# Nanobody mutations at a helical face of FliS

The starting design is a 126-residue nanobody modelled against a helical face of the bacterial flagellar protein FliS.

Target: MQNTATYRTNKLNTYLANEILNSSPEKLLIKVFDYAIVSSQKHDIVKTNEAIQQLINALRFDNEEMSAISTGLLRLYQFCQDQMRKRNYDVVKEILVQLRETWINVFRQVNSNGL

Starting nanobody: QVQLVESGGGSVQAGGSLRLSCAASGNTSRIQSMGWFRQAPGKEREGVAALIRISGTTYYADSVKGRFTVSLDNAKNTVYLQMNSLKPEDTALYYCAALESPLSILSLPLSLIDYWGQGTQVTVSA

The two are predicted to dock like this:
Amino acid sequence: MQNTATYRTNKLNTYLANEILNSSPEKLLIKVFDYAIVSSQKHDIVKTNEAIQQLINALRFDNEEMSAISTGLLRLYQFCQDQMRKRNYDVVKEILVQLRETWINVFRQVNSNGL
Amino acid sequence: QVQLVESGGGSVQAGGSLRLSCAASGNTSRIQSMGWFRQAPGKEREGVAALIRISGTTYYADSVKGRFTVSLDNAKNTVYLQMNSLKPEDTALYYCAALESPLSILSLPLSLIDYWGQGTQVTVSA
Repeated sequence: MQNTATYRTNKLNTYLANEILNSSPEKLLIKVFDYAIVSSQKHDIVKTNEAIQQLINALRFDNEEMSAISTGLLRLYQFCQDQMRKRNYDVVKEILVQLRETWINVFRQVNSNGL
Repeated sequence: QVQLVESGGGSVQAGGSLRLSCAASGNTSRIQSMGWFRQAPGKEREGVAALIRISGTTYYADSVKGRFTVSLDNAKNTVYLQMNSLKPEDTALYYCAALESPLSILSLPLSLIDYWGQGTQVTVSA
């Protein structure tokens, strides 16, 4: 009984732990986006907002440039969580899809420069 | 706060070209995406072009692809819209827009746009 309840409440965390063992940080970030997008399509407010909370928790504020980006992202993520609570699922899905694409393009550039 | 000031609007014959400029001032480090909207008389404001600063990726409305080019001068904090092969249906009030988030503004609700300019008129005569 305890294990079953813990398993259900930790489903997102179990998914992320498995991906950490097998993935780079960039790949892990994309997986969190994918989980949030699928959950938003299913109209699952709780799962979507938990995944978005993981995106919020991953924000970095190490320097001025990073803080500027992360401040804008924080406002956007909190907007998405609020829109999910208002059942405005389509706008959240679109935002998450576009952010995922932005990060893919950024990672593509970093890998090219690292050659 | 960020302020956006557009310039470069005017009248031109169909087939002509114009270049719009949008100078950003204030806390410009907050800007992660810039772009252009337009509003023709009696129509809703629509997205035209967008540029994401961190990736350099550009997005265009289907109606302007191949004719319009958005670009950014980071040193001047100025985004440009080069408009070629202009058509009478391009006649509109053109607005500069900016986001503090690194995503395309073309498919987002207008309420997500953090900053708006006052607009510059483009008129294309037949």

CDR3 lies along the target's Leu73, Leu76, Phe79, Val91 and Leu99 and forms a salt bridge with its Arg75. CDR1 reaches target Ile69, while CDR2 meets target Asn105, Val106 and Gln109. Numbering runs sequentially along each chain, without an antibody scheme.

All structures and outcomes here come from computation, not experiment. Each candidate mutates the nanobody and is compared with the parent, the best design so far.

## 1. Pro102Arg

Pro102 in CDR3 rests against target Leu73 and Leu99, and its backbone hydrogen-bonds to target Thr102. Arginine is predicted to be severely damaging. No reliable pose emerges, probably because a long, charged side chain suits this hydrophobic site poorly.

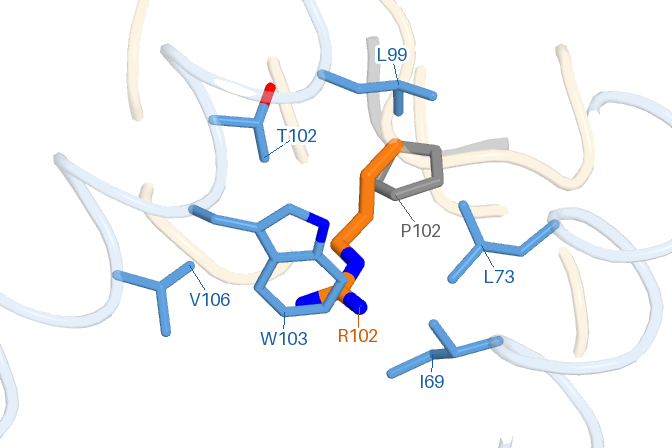
Pro102Arg overlaid on the parent's pose near target Leu73, Leu99 and Thr102, with the old side chain gray, the new orange and target residues blue. These views use one predicted model apiece and draw its polar contacts as dashes; the text counts only contacts that most of the models share.

## 2. Glu100Asp

Glu100 makes the salt bridge to target Arg75. Shortening it is predicted to be harmful, and the complex cannot be placed with confidence. Aspartate keeps the charge but may lack the reach.

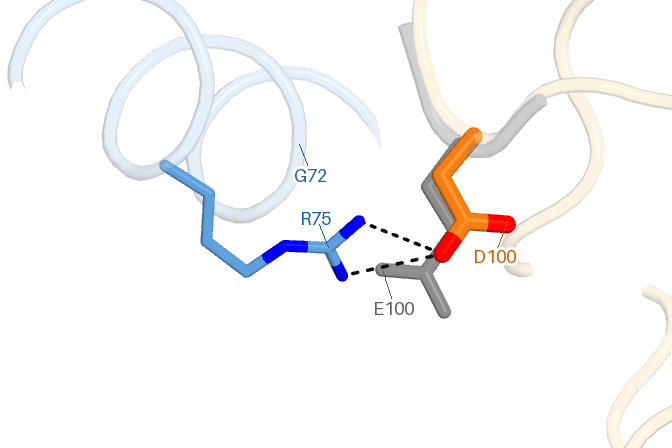
Glu100Asp near target Gly72 and Arg75.

## 3. Ser101Ala

Ser101 hydrogen-bonds to the backbone of target Gly72. Removing its hydroxyl is predicted to be helpful, and this candidate becomes the parent. Alanine only grazes target Gly72 and Leu76, but the binder's Arg30 gains contact with target Ala68 and Thr71, and its Leu103 with target Ile95. A small nonpolar residue may let the loop settle better.

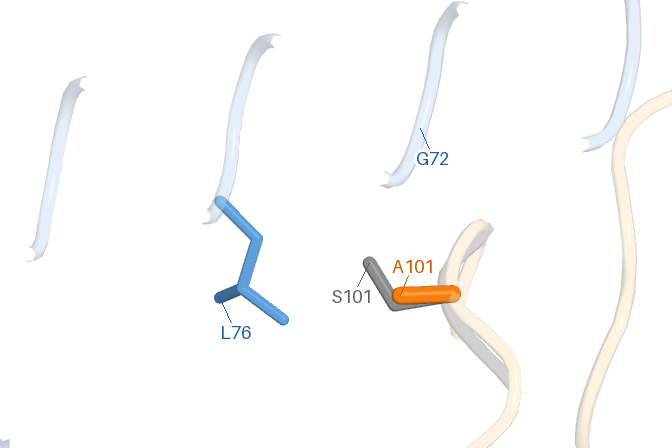
Ser101Ala near target Gly72 and Leu76, with the old binder overlaid on the new pose.

## 4. Ser104Gly

Ser104 forms a backbone hydrogen bond with target Gln98. Glycine is predicted to be tolerated, with no gain, so the parent stays. Binder Arg30 loses its new packing, but the hydrogen bond survives, presumably because it needs no side chain.

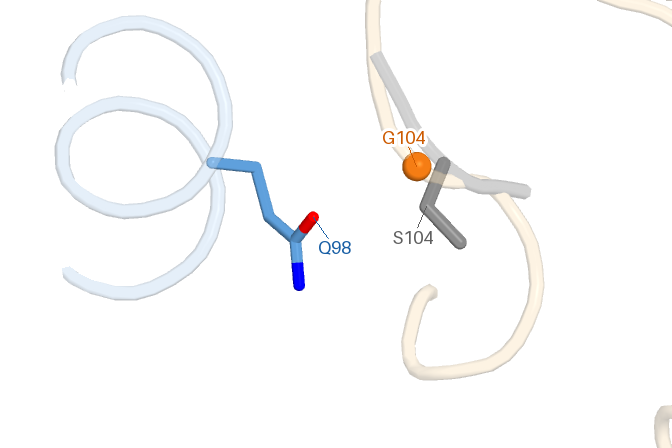
Ser104Gly beside target Gln98.

## 5. Leu103Ile/Ser107Arg

Leu103 sits among target Leu76, Ile95, Gln98 and Leu99, and Ser107 touches target Glu94. Together the mutations are predicted to be strongly advantageous, and both are carried forward. Isoleucine keeps the same partners, while arginine adds a salt bridge to Glu94. Charge pairing and a better hydrophobic fit may both contribute, but this candidate cannot separate them.

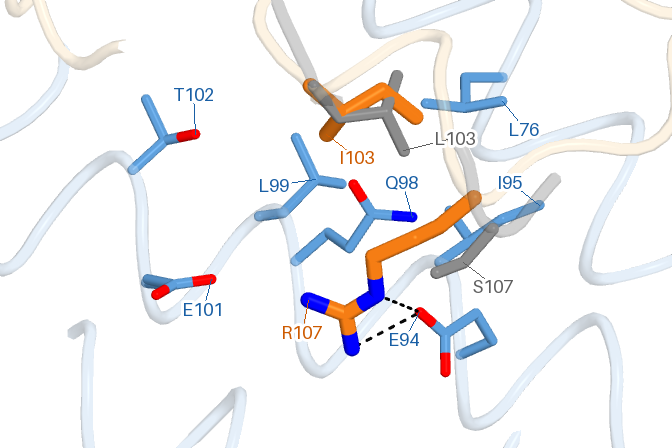
Leu103Ile/Ser107Arg among target Leu76, Glu94, Ile95, Gln98 and Leu99.

## 6. Ile52Val

Ile52 in CDR2 only brushes target Thr102. The smaller residue is predicted to be harmless, leaving the parent in place. Valine is equally peripheral, which probably explains the lack of effect, although binder Ala101 now packs against target Leu76.

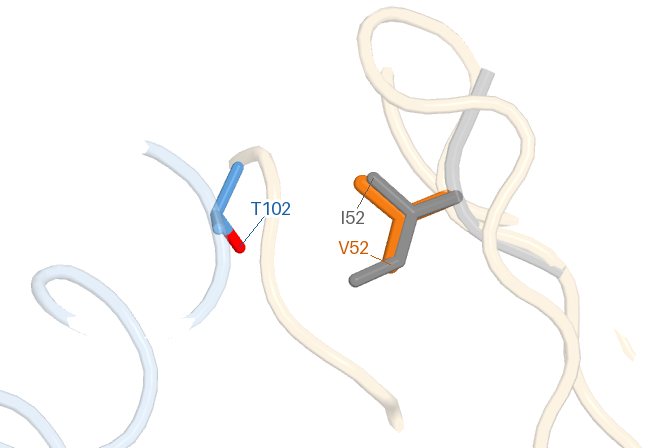
Ile52Val near target Thr102.

## 7. Arg107Asn

Arg107 lies against target Glu94 and pairs with its charge. The change to asparagine is predicted to be harmful. The shorter, neutral side chain hardly reaches target Glu94 or Gln98, suggesting that arginine's length and charge matter.

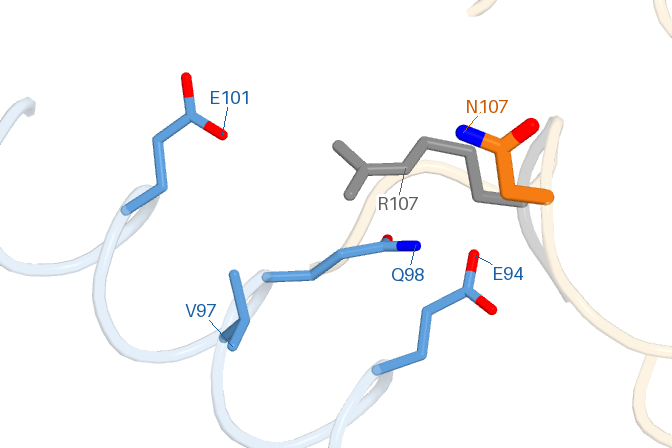
Arg107Asn near target Glu94 and Gln98.

## 8. Gln32Trp/Arg53Asn/Ile54Lys/Ser104Glu

Gln32 contacts target Ile69, Ile54 rests on target Trp103 and Val106, and the Ser104 backbone bonds to target Gln98. Arg53 has no stable partner. This set is predicted to be highly damaging and yields no dependable pose. Added bulk at 32 or a charge in the hydrophobic contact at 54 could be responsible, but neither is tested alone.

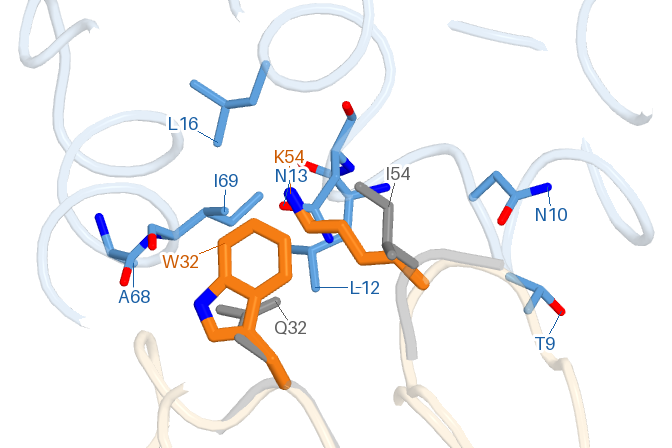
Ile54Lys and Gln32Trp overlaid on the parent's pose, with target Leu12, Leu16, Ala68 and Ile69 among the residues drawn.

## 9. Arg30Lys

Arg30 in CDR1 touches target Ala68 and lies near the like charge of target Arg75. Lysine is predicted to be tolerated but no better, and is not kept. It makes only faint contact with Ala68, so arginine's packing there seems to contribute little.

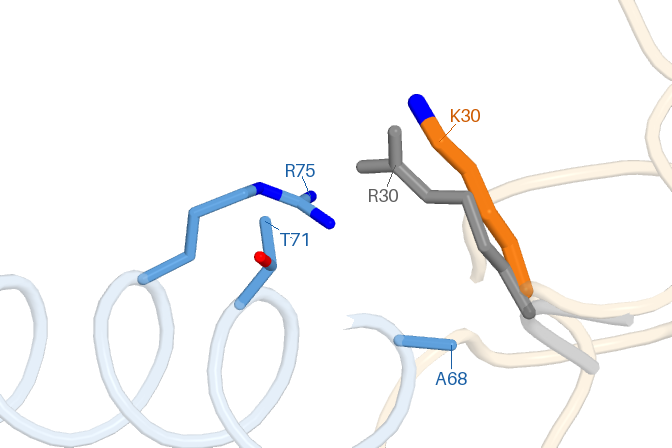
Arg30Lys near target Ala68, Thr71 and Arg75.

## 10. Tyr59Phe

Tyr59 in CDR2 packs against target Glu101 and hydrogen-bonds to it. Loss of the hydroxyl is predicted to be harmless, and the parent is retained. Phenylalanine has no lasting target contact, and binder Ile103 loses touch with target Leu76. The tyrosine's hydrogen bond appears dispensable.

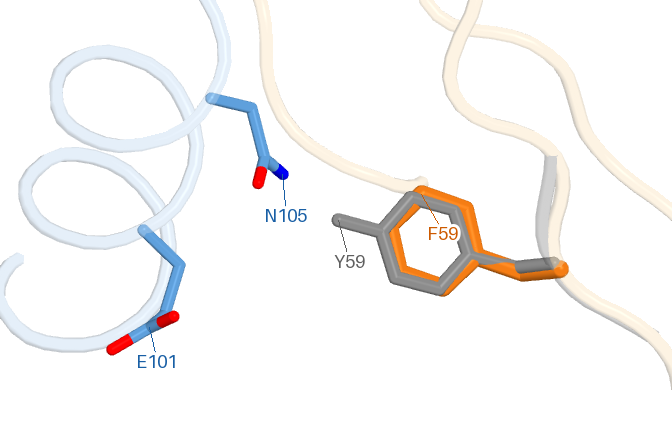
Tyr59Phe near target Glu101 and Asn105.

## 11. Pro102Val/Ile103Gly/Arg107Phe/Leu112Ile

Pro102 and Ile103 cover the hydrophobic patch around target Leu73, Leu76 and Leu99. Arg107 pairs with target Glu94, and Leu112 meets target Phe79. Replacing all four is predicted to be very harmful, with no trustworthy pose. Losing a hydrophobic anchor, proline's rigidity and the salt bridge at once probably undermines the loop, though the shares are unknown.

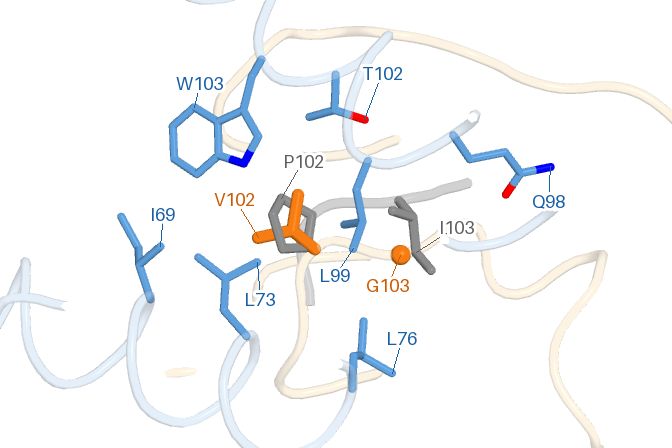
Pro102Val and Ile103Gly near target Leu73, Leu76, Leu99 and Thr102.

## 12. Ser29Phe/Ile52Val/Ser104Asn/Ser111Glu

Ser29 and Ile52 lightly touch target Ala68 and Thr102, respectively. Ser104 has its backbone bond to target Gln98, and Ser111 has no regular contact. The combination is predicted to be advantageous and becomes the parent.

Phe29 now packs against target Glu64 and Ala68. Val52 and Asn104 make marginal contacts, and Glu111 has no steady one. Elsewhere, binder Tyr59 bonds to target Asn105 and binder Ala101 settles against target Gly72 and Leu76, while binder Pro102 leaves target Leu99. The added aromatic surface is a plausible source of the gain, but it is not isolated.

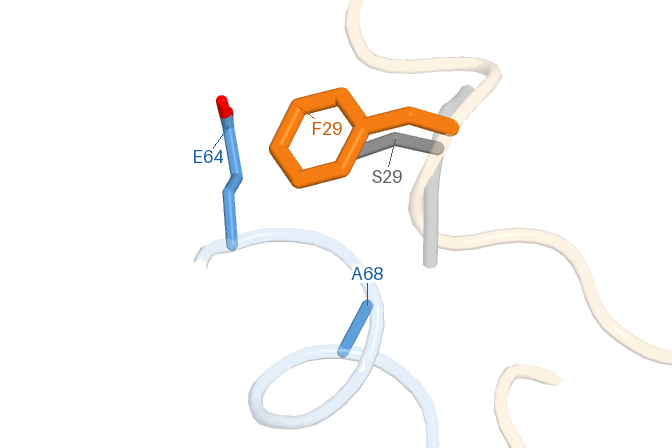
Ser29Phe near target Glu64 and Ala68.

## 13. Tyr59Thr/Leu112Phe

Tyr59 contacts target Glu101 and Asn105, while Leu112 rests on target Phe79. The pair is predicted to be severely damaging. Thr59 loses steady contact, Phe112 spreads onto target Arg75 and Leu76, and binder Ala101 comes away from target Gly72. Either mutation could be responsible.

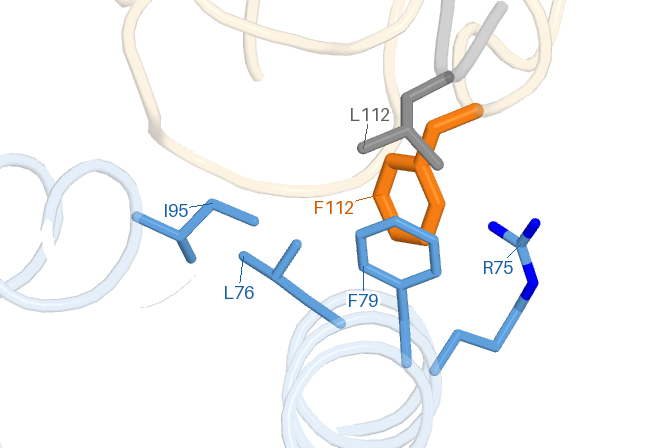
Leu112Phe among target Arg75, Leu76, Phe79 and Ile95.

## 14. Leu112Phe

Here only Leu112, the partner of target Phe79, changes. Alone, phenylalanine is predicted to be very harmful, so it could account for the previous result. The ring adds contact with target Leu76, but binder Phe29, Tyr59 and Ala101 lose target Glu64, Asn105 and Gly72, respectively. Its bulk may shift the whole nanobody.

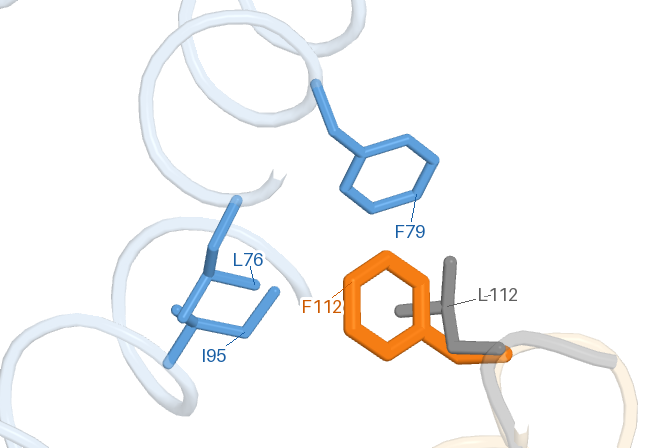
Leu112Phe beside target Leu76, Phe79 and Ile95.

## 15. Arg53Lys/Thr57Asn/Asn104Ala/Leu112Phe

Arg53 lacks a stable partner, Thr57 hydrogen-bonds to target Asn105, Asn104 grazes target Gln98, and Leu112 contacts target Phe79. The prediction for this set is strongly damaging. Lys53 remains unengaged, Asn57 preserves the hydrogen bond, and Ala104 restores the backbone bond to Gln98. Phe112 again extends to target Leu76 and is the likely cause, given its effect alone.

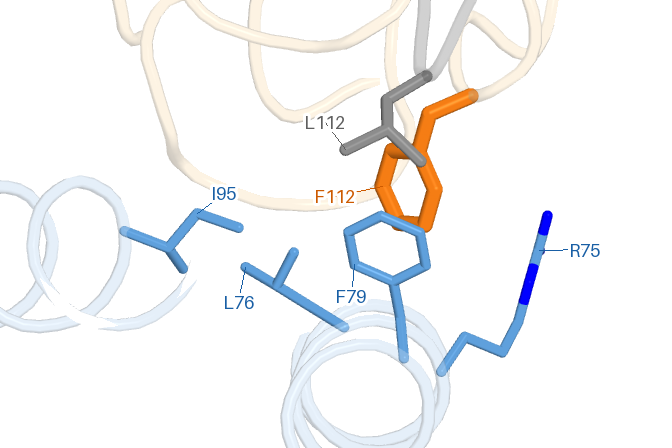
Leu112Phe near target Arg75, Leu76, Phe79 and Ile95.

## 16. Ile103Leu

Ile103 nestles among target Leu76, Ile95, Gln98 and Leu99. Returning to leucine is predicted to be highly damaging. Leucine misses Ile95, binder Ala101 loses its packing on target Gly72 and Leu76, and binder Arg107 packs less against target Glu94. Isoleucine's branch near the backbone may help position the loop in this parent.

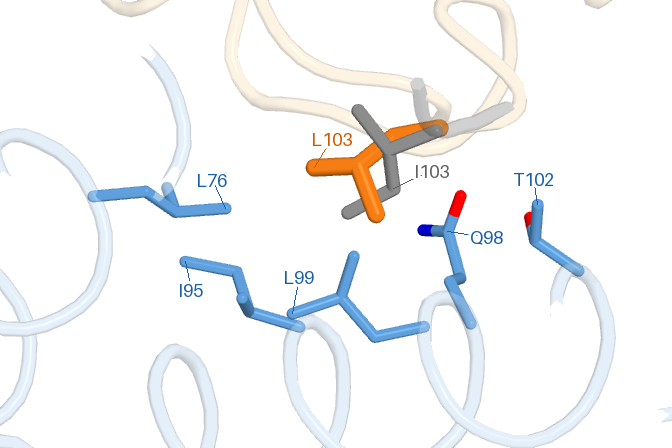
Ile103Leu among target Leu76, Ile95, Gln98 and Leu99.

## 17. Arg107Asp

Arg107 packs along target Glu94 and Gln98 and forms its salt bridge with Glu94. Reversing the charge is predicted to be very harmful. Aspartate sits close to the like-charged Glu94, and binder Ile103 loses target Ile95. Repulsion probably compounds the loss of the salt bridge, consistent with the milder penalty for neutral asparagine in an earlier parent.

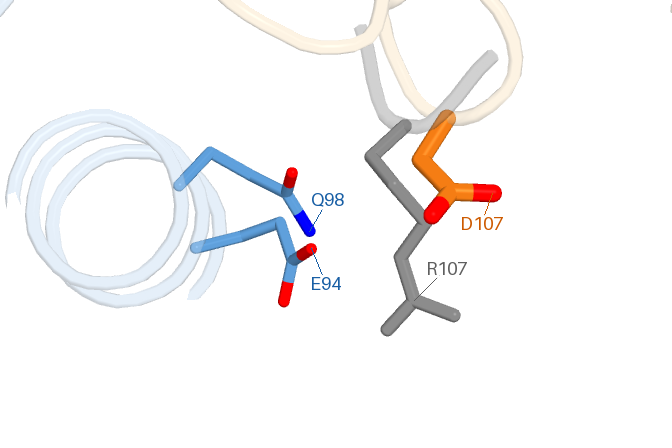
Arg107Asp near target Glu94 and Gln98.

## The best design

Candidate 12 is the best overall, carrying Ser29Phe/Ile52Val/Ser101Ala/Leu103Ile/Ser104Asn/Ser107Arg/Ser111Glu. Its interface is modelled with confidence and is predicted to be far better than the starting one.

Final nanobody: QVQLVESGGGSVQAGGSLRLSCAASGNTFRIQSMGWFRQAPGKEREGVAALVRISGTTYYADSVKGRFTVSLDNAKNTVYLQMNSLKPEDTALYYCAALEAPINILRLPLELIDYWGQGTQVTVSA

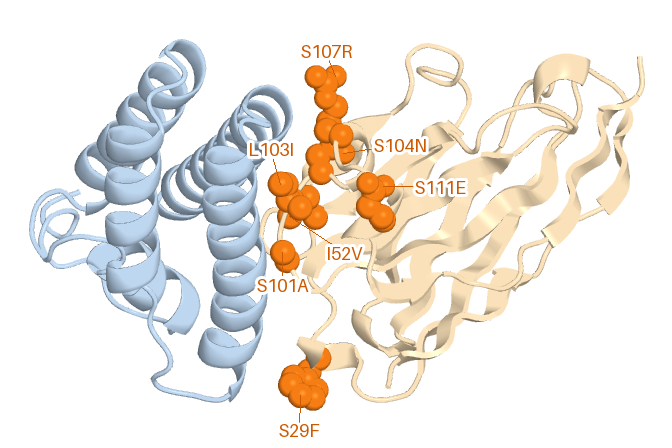
The final complex, with the target pale blue, the binder pale orange and side chains that differ from the start as orange spheres.

## What this target wants from a binder

The predictions favor a closely fitted hydrophobic CDR3. Binder Ala101 lies against target Gly72 and Leu76, Pro102 against target Leu73, and Ile103 among target Leu76, Ile95 and Leu99. Binder Leu108, Pro109 and Leu112 extend this surface over target Ile95, Val91 and Phe79.

Complementary charges flank the patch, with arginine favored at binder position 107, opposite target Glu94. Target Arg75 pairs with binder Glu100 at the start and binder Asp114 in the final model. CDR2 covers target Trp103, Asn105 and Val106, and Phe29 in CDR1 may add useful packing. The conservative single changes at binder positions 30, 52, 59 and 104 make little predicted difference.

In the binder, the predictions argue against arginine at 102, aspartate at 100, leucine at 103, asparagine or aspartate at 107, and phenylalanine at 112. Shape appears to matter as much as chemistry, since even a larger hydrophobic residue with more local contacts can weaken the predicted interface.